Biochemist: The target is a DUF1573 domain-containing protein from Flavobacteriaceae: MKIILFLCLLPVLIWGQTKDNIDLIELEIKNRKYNFGNVKQDTLISKTFILKNVSKKDIALNMSSTSCICTEAKLNKNKLAPNEEAKLIMKFDTTGKIGESKVYAIIDSNTEQQFYRFLIFGNVIKKE

The starting design is an 85-residue minibinder: SNSFNKIEKLLDKMFDKLQKMLKEKGVSDKDKKDIMRMFDQMEPLIEELLSGDDDDDDDDDEDDKIIDKFLKNFYEYFLELKKQQ

Predicted structure:
């Protein structure tokens, strides 16, 4: 009876103490979404996202995709030693857009999560 | 709006679940990259399909089941496209 009860408690205790999302975070990203608000047409929107290596190993980063040709996304570097930061610079050309707009970028990495998705969005007002 | 935030939450869930599904299936790195590109390019269509379920139901368990079924079909669609090339 003691051994059976102890075995049943062990899985629960291990599971309850595991903080997979927090303890396994390798790349710290404080925000992945940016609302640019209301902008006039033909405005170039630019947002820089910060990615920090909070793991003990080197992280490799590469651009994977953007959601449209109107979006340019660029990493300022592709290798992060522990505690180093990279910048993802997303640019969205609002030419030919009116109304609610959103664009995405995906980066690829050697982390467990591997793919990270970023969003910029807002409303484009017709140019006077 | 509340509808925009609900849809974006669902898309974030789909993205994360898609990655997990592909890892469990042992999909090659090349195919993972192609599938993520397809997801990104098909996002407007995916969002339109999700908007058809725009009632007051905010049940995360039902969302998970709908997402899992969609992702299975999405992966099978990718395999069919790959086979035709």
């Amino acid at each position: 009876m003691k051994i059976i009860l102890f075995l049943c408690l062990l899985p629960v205790l291990i599971w309850g103490q595991t903080k997979d999302n927090i303890d396994l975070i390798e790349l710290e990203i404080k925000n992945r979404k940016y609302n640019f608000g209301n902008v006039k047409q033909d405005t170039l929107i630019s947002k820089t996202f910060i990615l920090k290596n909070v793991s003990k190993k080197d992280i490799a980063l590469n651009m994977s995709s953007t959601s449209c040709i109107c979006t340019e996304a660029k990493l300022n570097k592709n290798k992060l030693a522990p505690n180093e930061e990279a910048k993802l610079i997303m640019k969205f050309d609002t030419t030919g857009k009116i109304g609610e707009s959103k664009v995405y970028a995906i980066i690829d990495s050697n982390t467990e999560q591997q793919f990270y998705r970023f969003l910029i969005f807002g409303n484009v007002i017709k140019k006077e | 709006s509340n509808s925009f935030n609900k849809i974006e939450k669902l898309l974030d869930k789909m993205f994360d679940k898609l990655q997990k599904m592909l890892k469990e299936k042992g999909v090659s790195d090349k195919d993972k990259k192609d599938i993520m590109r397809m997801f990104d390019q098909m996002e407007p269509l995916i969002e339109e399909l999700l908007s058809g379920d725009d009632d007051d139901d905010d049940d995360d368990d039902e969302d998970d089941k709908i997402i899992d079924k969609f992702l299975k079909n999405f992966y099978e669609y990718f395999l069919e496209l790959k086979k035709q090339q």

Where do they meet?

Structural biologist: The binder's first two helices lie against target strands carrying Tyr104, Ile106 and Phe115, along with the positively charged Lys33, Lys102 and Arg117. All structures and binding outcomes here are computed predictions, not measurements.

Biochemist: In the first trial, would the binder swap Phe15→Trp leave binding unaffected?

Structural biologist: No, predicted binding drops sharply. Phe15, in helix 1, nestles against the target's Ile106, Phe115, Tyr116 and Arg117. With tryptophan the binder cannot be placed reliably, perhaps because the larger ring does not fit.

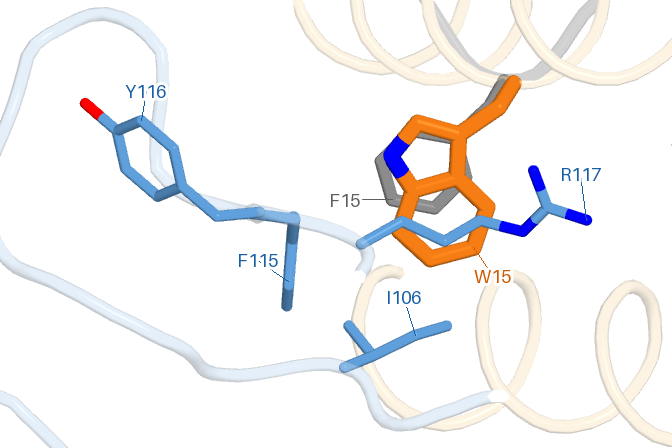
Phe15→Trp overlaid on the earlier pose near target Ile106, Phe115, Tyr116 and Arg117, with the old side chain gray, the new orange and target residues blue. Throughout, dashed lines are the polar contacts of just the one model drawn; the text follows the consensus of the predictions, so the two can differ.

Biochemist: What's the outcome of Phe15→Trp/Lys33→Leu?

Structural biologist: A large predicted loss, again without a dependable placement. Leucine cannot form the salt bridge that the binder's Lys33, in helix 2, makes with target Asp108, and it does not rescue the tryptophan.

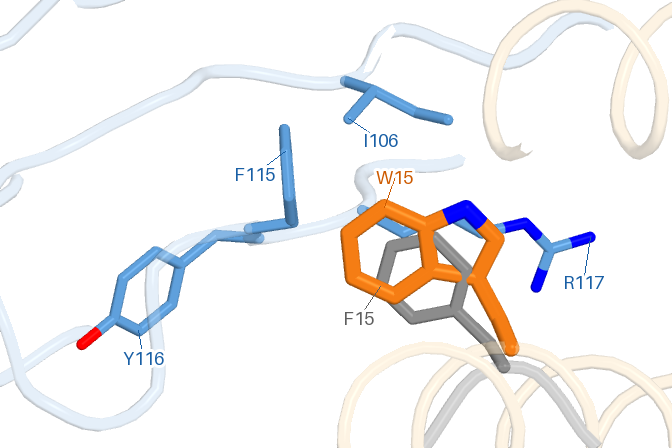
Phe15→Trp overlaid on the earlier pose near target Ile106, Phe115, Tyr116 and Arg117.

Biochemist: True or false: Asp29→Gly boosts affinity.

Structural biologist: False; predicted affinity plunges and the binding position becomes uncertain. Asp29 only grazes target Gln114, which hardly explains this. Glycine's flexibility might loosen helix 2.

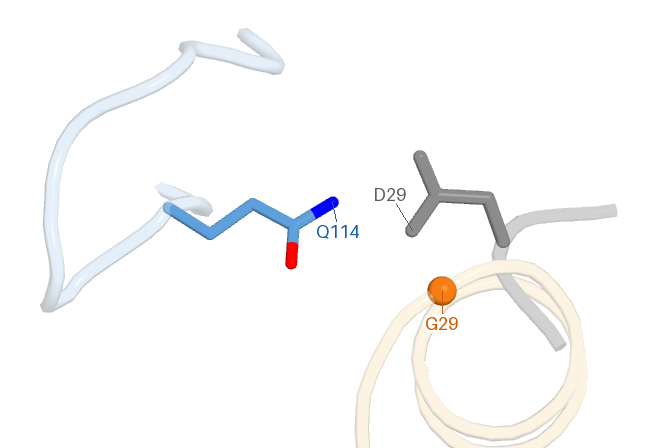
Asp29→Gly beside target Gln114.

Biochemist: Is Glu8→Gln/Lys32→Gly enhancing, neutral or detrimental?

Structural biologist: Strongly detrimental in the prediction, with no trustworthy arrangement. Glu8, in helix 1, pairs with target Lys102, hydrogen-bonds to Tyr104 and touches Leu119, while the binder's Lys32 rests on target Phe115. One swap removes a charge and the other a side chain; either could be responsible.

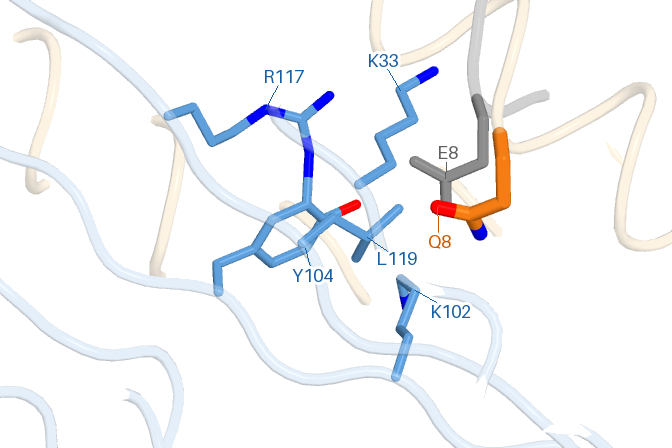
Glu8→Gln near target Lys102, Tyr104 and Leu119.

Biochemist: Would Glu8→Trp leave binding unchanged?

Structural biologist: No, modelled binding falls steeply, and the binder finds no clear position. A rigid, bulky ring may be hard to accommodate where the flexible glutamate lies among target Lys102, Tyr104 and Leu119.

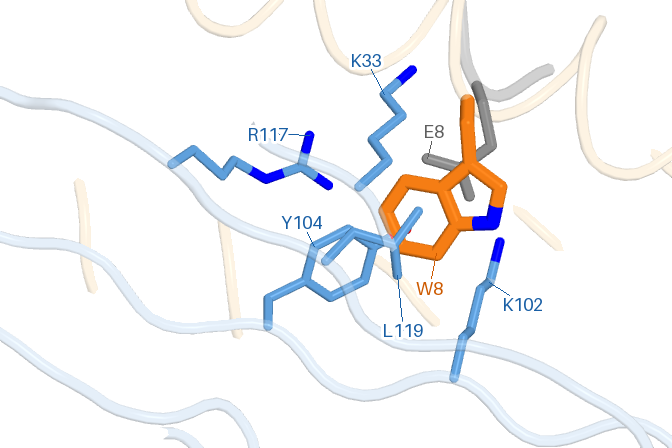
Glu8→Trp overlaid on the earlier pose near target Lys102, Tyr104 and Leu119.

Biochemist: What comes of Glu43→Leu?

Structural biologist: A large reduction in predicted binding. From helix 2, Glu43 forms a salt bridge with target Lys102 and a hydrogen bond with Tyr104. Leucine still leans on the tyrosine but makes neither bond, suggesting that nonpolar contact alone is insufficient.

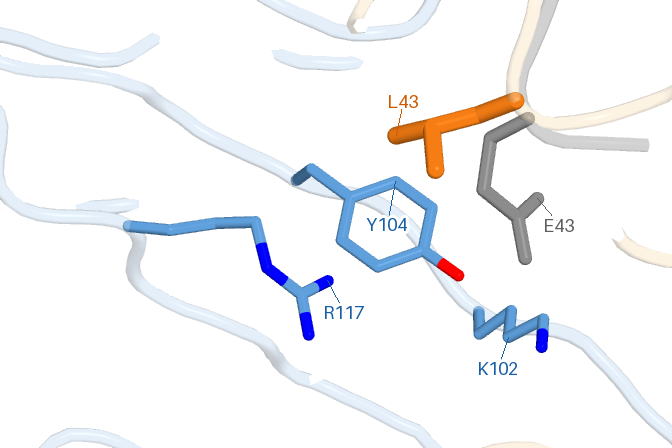
Glu43→Leu near target Lys102, Tyr104 and Arg117.

Biochemist: True or false: Asp12→Trp/Lys23→Arg raises affinity.

Structural biologist: False; computed affinity falls a long way, leaving the placement unresolved. In helix 1, Asp12 bridges the target's Lys33 and Arg117, and Lys23 pairs with target Glu112. Arginine preserves the charge and tryptophan does not, so I suspect the latter, though this trial cannot separate them.

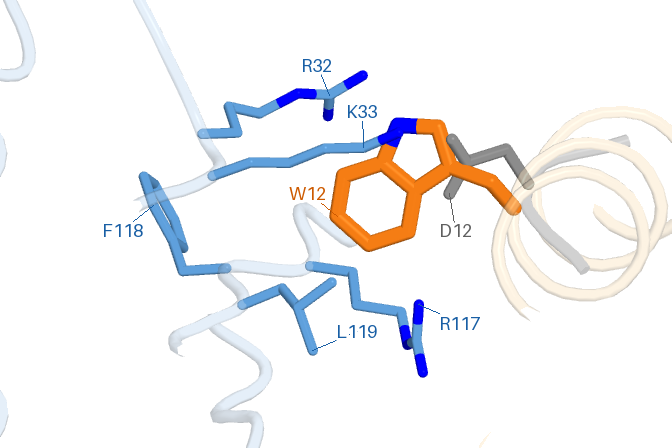
Asp12→Trp near target Lys33, Arg117 and Leu119.

Biochemist: How would you classify Glu43→Ala?

Structural biologist: Highly detrimental to predicted binding. Like leucine, alanine touches target Tyr104 but gives up the polar bonds. The binder's Asp40 also loses its hold on target Ser65 and Ser67, and a new salt bridge from binder Glu8 to target Arg117 does not compensate.

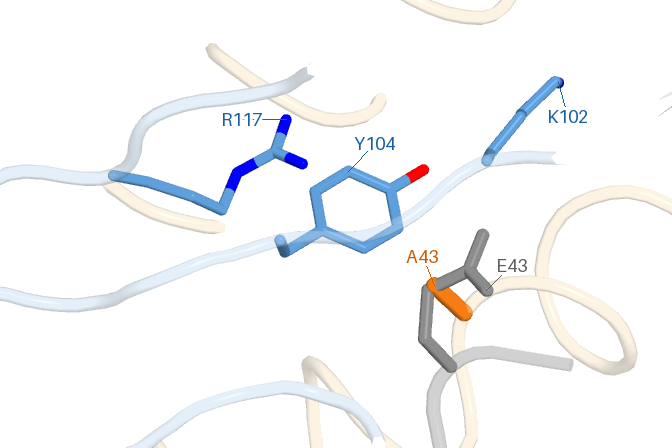
Glu43→Ala near target Lys102, Tyr104 and Arg117.

Biochemist: Would Asp16→Glu/Glu43→Asp leave binding as it is?

Structural biologist: No, it is predicted to weaken. The shorter Asp43 pairs with target Arg117 instead of Lys102 and loses the hydrogen bond to Tyr104, so reach may matter as well as charge. Position 16 in helix 1, which only brushes target Gln113, now has no lasting contact, and it may share the blame.

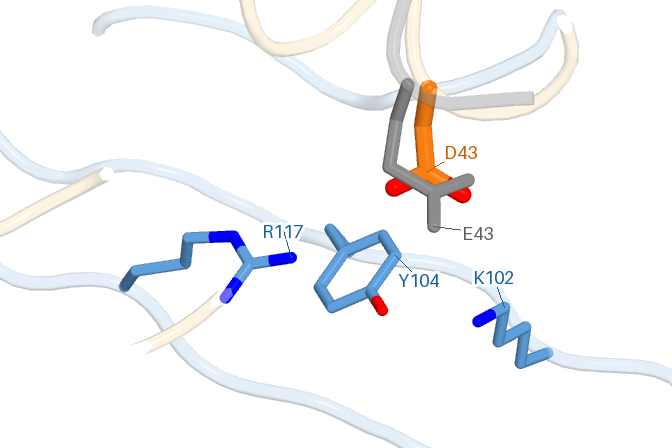
Glu43→Asp near target Lys102, Tyr104 and Arg117.

Biochemist: What's the result of Asp12→Glu?

Structural biologist: A predicted reduction. Glutamate keeps the salt bridge to the target's Lys33 but loses the one to Arg117. Its extra carbon apparently moves the charge away from the spot that serves both.

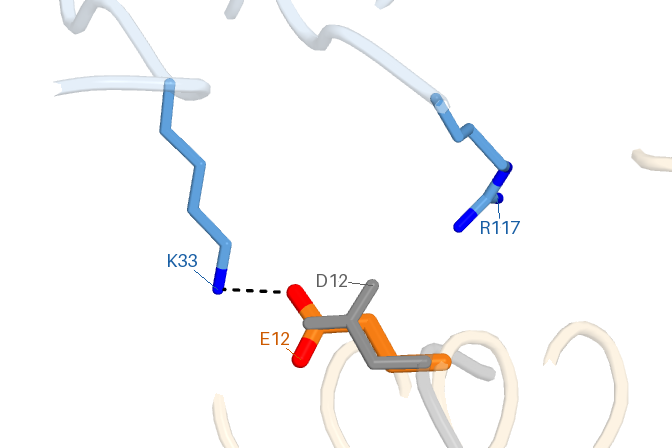
Asp12→Glu beside target Lys33 and Arg117.

Biochemist: True or false: Phe39→Tyr/Glu43→Leu strengthens binding.

Structural biologist: False; modelled binding is much weaker. Tyr39, in helix 2, loses the phenylalanine's faint contact with target Arg117, and Leu43 again lacks the polar bonds. The binder's Asp29 also approaches the like-charged target Asp108. Leucine is very costly alone, so the tyrosine's role is unclear.

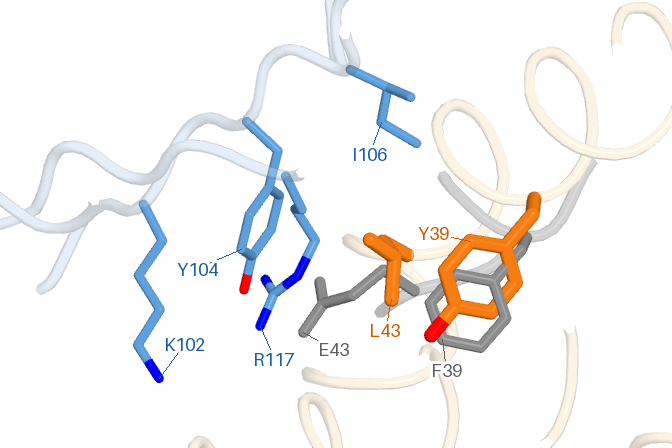
Phe39→Tyr/Glu43→Leu near target Lys102, Tyr104, Ile106 and Arg117.

Biochemist: Does Asp40→Asn count as enhancing, neutral or detrimental?

Structural biologist: Enhancing, by prediction, so it enters the working design. This helix 2 residue keeps its hydrogen bond to target Ser65 and its contact with Ser67 and Ile106, though it loses a bond to the Ser67 backbone. A neutral amide may be easier to bury among these uncharged neighbors than a carboxylate.

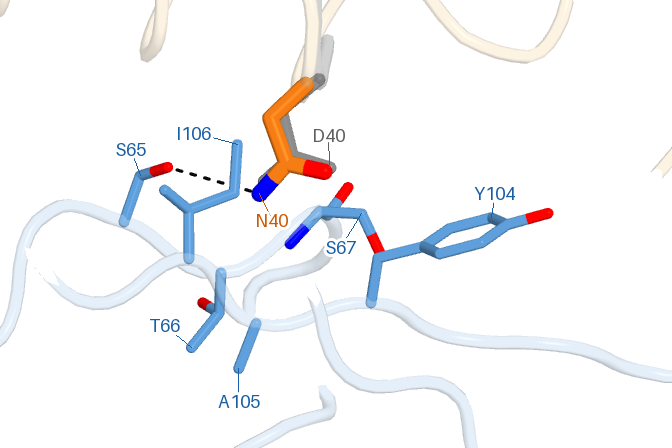
Asp40→Asn near target Ser65, Ser67 and Ile106.

Biochemist: Would binding be unaffected by Phe15→His?

Structural biologist: No, it is expected to drop heavily, and the binder's position is in doubt. Histidine is smaller and more polar than phenylalanine. Taken with tryptophan, this suggests the patch around target Ile106 and Phe115 wants a nonpolar ring of a particular size.

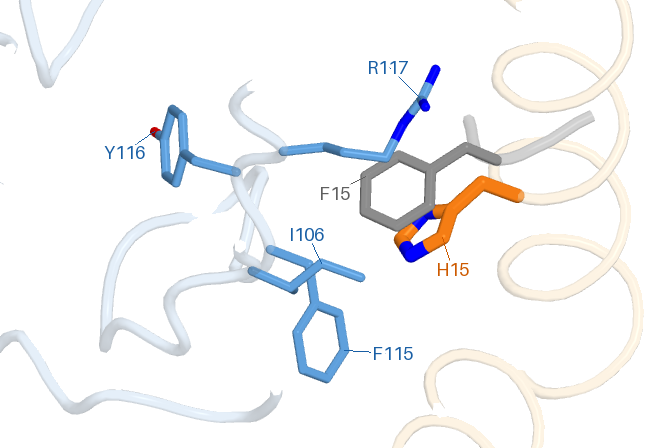
Phe15→His near target Ile106, Phe115, Tyr116 and Arg117.

Biochemist: What's the outcome of Glu8→Lys/Gln19→Ile?

Structural biologist: A predicted improvement, and both swaps join Asn40 in the working design. Lys8 gives up glutamate's bonds to target Lys102, Arg117 and Tyr104, and lies along Lys102, Leu119 and Phe121, presumably using its long carbon chain. Ile19, in helix 1, stays against target Phe115 without glutamine's hydrogen bond to that backbone. The binder's Ser1 and Phe4 also gain contact with target Glu100. Neither swap can take sole credit, but position 8 evidently need not be acidic.

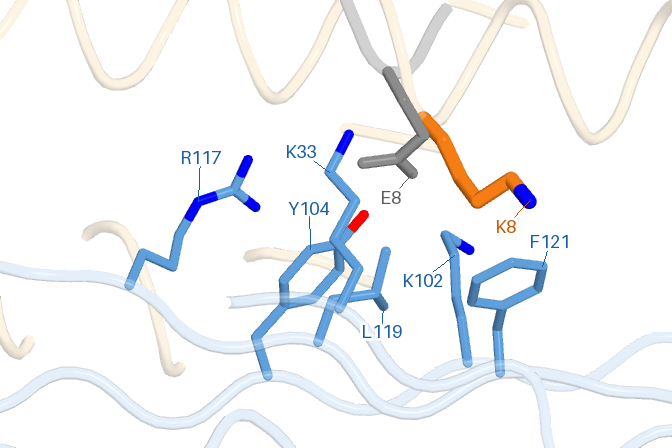
Glu8→Lys near target Lys102, Tyr104, Leu119 and Phe121.

Biochemist: True or false: on this working design, Asp12→Glu boosts affinity.

Structural biologist: False; predicted affinity drops sharply. Once more the salt bridge to target Lys33 survives and the one to Arg117 goes. The binder's Arg37 also loses a hydrogen bond to the backbone of target Ser64.

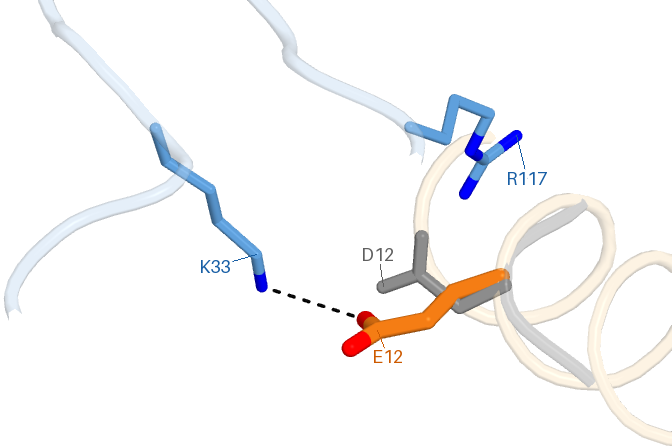
Asp12→Glu beside target Lys33 and Arg117.

Biochemist: How does Asp29→Lys classify?

Structural biologist: As severely detrimental to computed binding. In the working design, Asp29 hydrogen-bonds to target Gln114. Lysine scarcely meets that residue, and the binder's Lys32 loses its own bond to it. Considering glycine too, aspartate may help organize this end of helix 2.

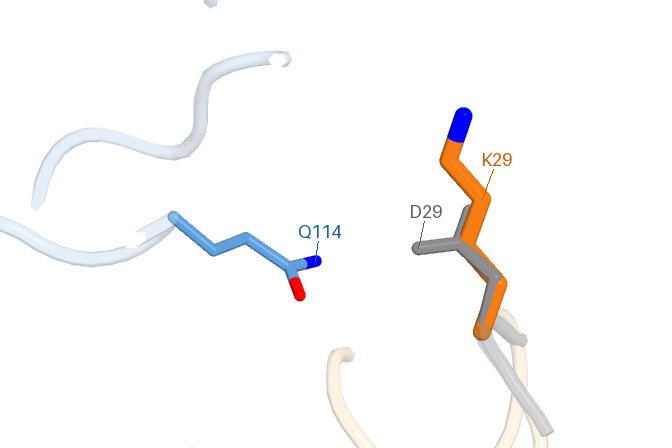
Asp29→Lys beside target Gln114.

Biochemist: Would Gln41→Lys/Glu43→Ala leave binding unaffected?

Structural biologist: No, predicted binding falls substantially. Lys41, in helix 2, bonds to the backbone of target Thr66, which glutamine only skims. But Ala43 forfeits the salt bridge to target Lys102, and the binder's Ser1 lets go of target Glu100. Given its earlier result alone, alanine is the likelier cause.

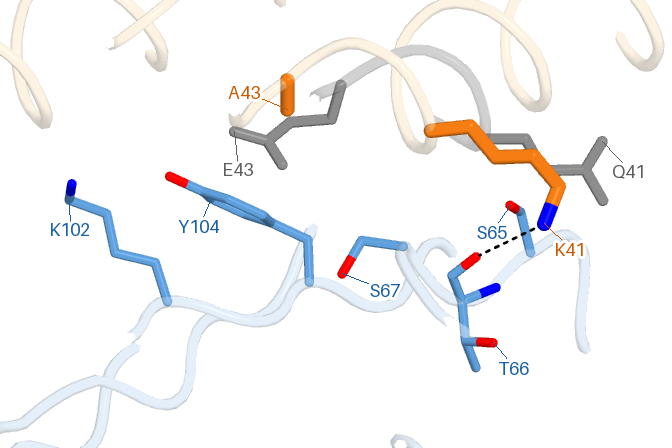
Gln41→Lys/Glu43→Ala near target Thr66, Ser67, Lys102 and Tyr104.

Biochemist: What comes of Glu47→Ser?

Structural biologist: An improvement in predicted binding, and the swap is kept. This helix 2 position trades a salt bridge with target Lys102 for a hydrogen bond to it. The contacts do not explain the gain, though with the binder's Glu43 already pairing with that lysine, another acid may be unnecessary.

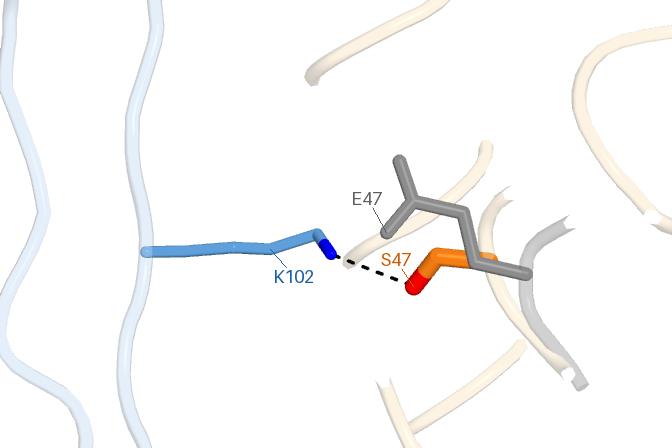
Glu47→Ser beside target Lys102.

Biochemist: Which design is best overall?

Structural biologist: The one carrying Glu8→Lys/Gln19→Ile/Asp40→Asn/Glu47→Ser, which is predicted to bind far better than the start, with a confidently modelled interface: SNSFNKIKKLLDKMFDKLIKMLKEKGVSDKDKKDIMRMFNQMEPLISELLSGDDDDDDDDDEDDKIIDKFLKNFYEYFLELKKQQ

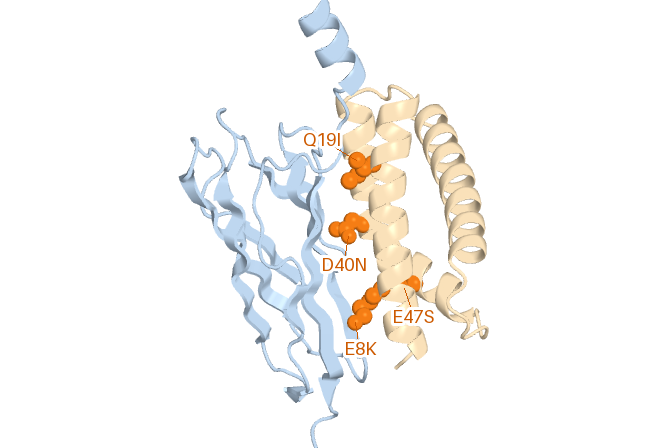
The final complex, with the target pale blue, the binder pale orange and side chains that differ from the start as orange spheres.

Biochemist: So what does this target want from a binder?

Structural biologist: The predictions favor a nonpolar center with precisely placed charges around it. The binder's Phe15 and Met36 cover target Ile106 and Phe115, while its Phe4 meets target Phe121, although of these only position 15 is tested. A short acid at binder position 12 spans target Lys33 and Arg117, a longer one at 43 reaches Lys102, and Asp29 bonds to Gln114. Neutral polar side chains suit position 40, facing target Ser65, and position 47, facing Lys102. Lys8 and Ile19 are favored as a pair.

The predictions argue against tryptophan at 8 or 15, histidine at 15, glycine or lysine at 29, lengthening the acid at 12 and removing the one at 43. On this surface, where a binder's acid sits appears to matter more than how many it has.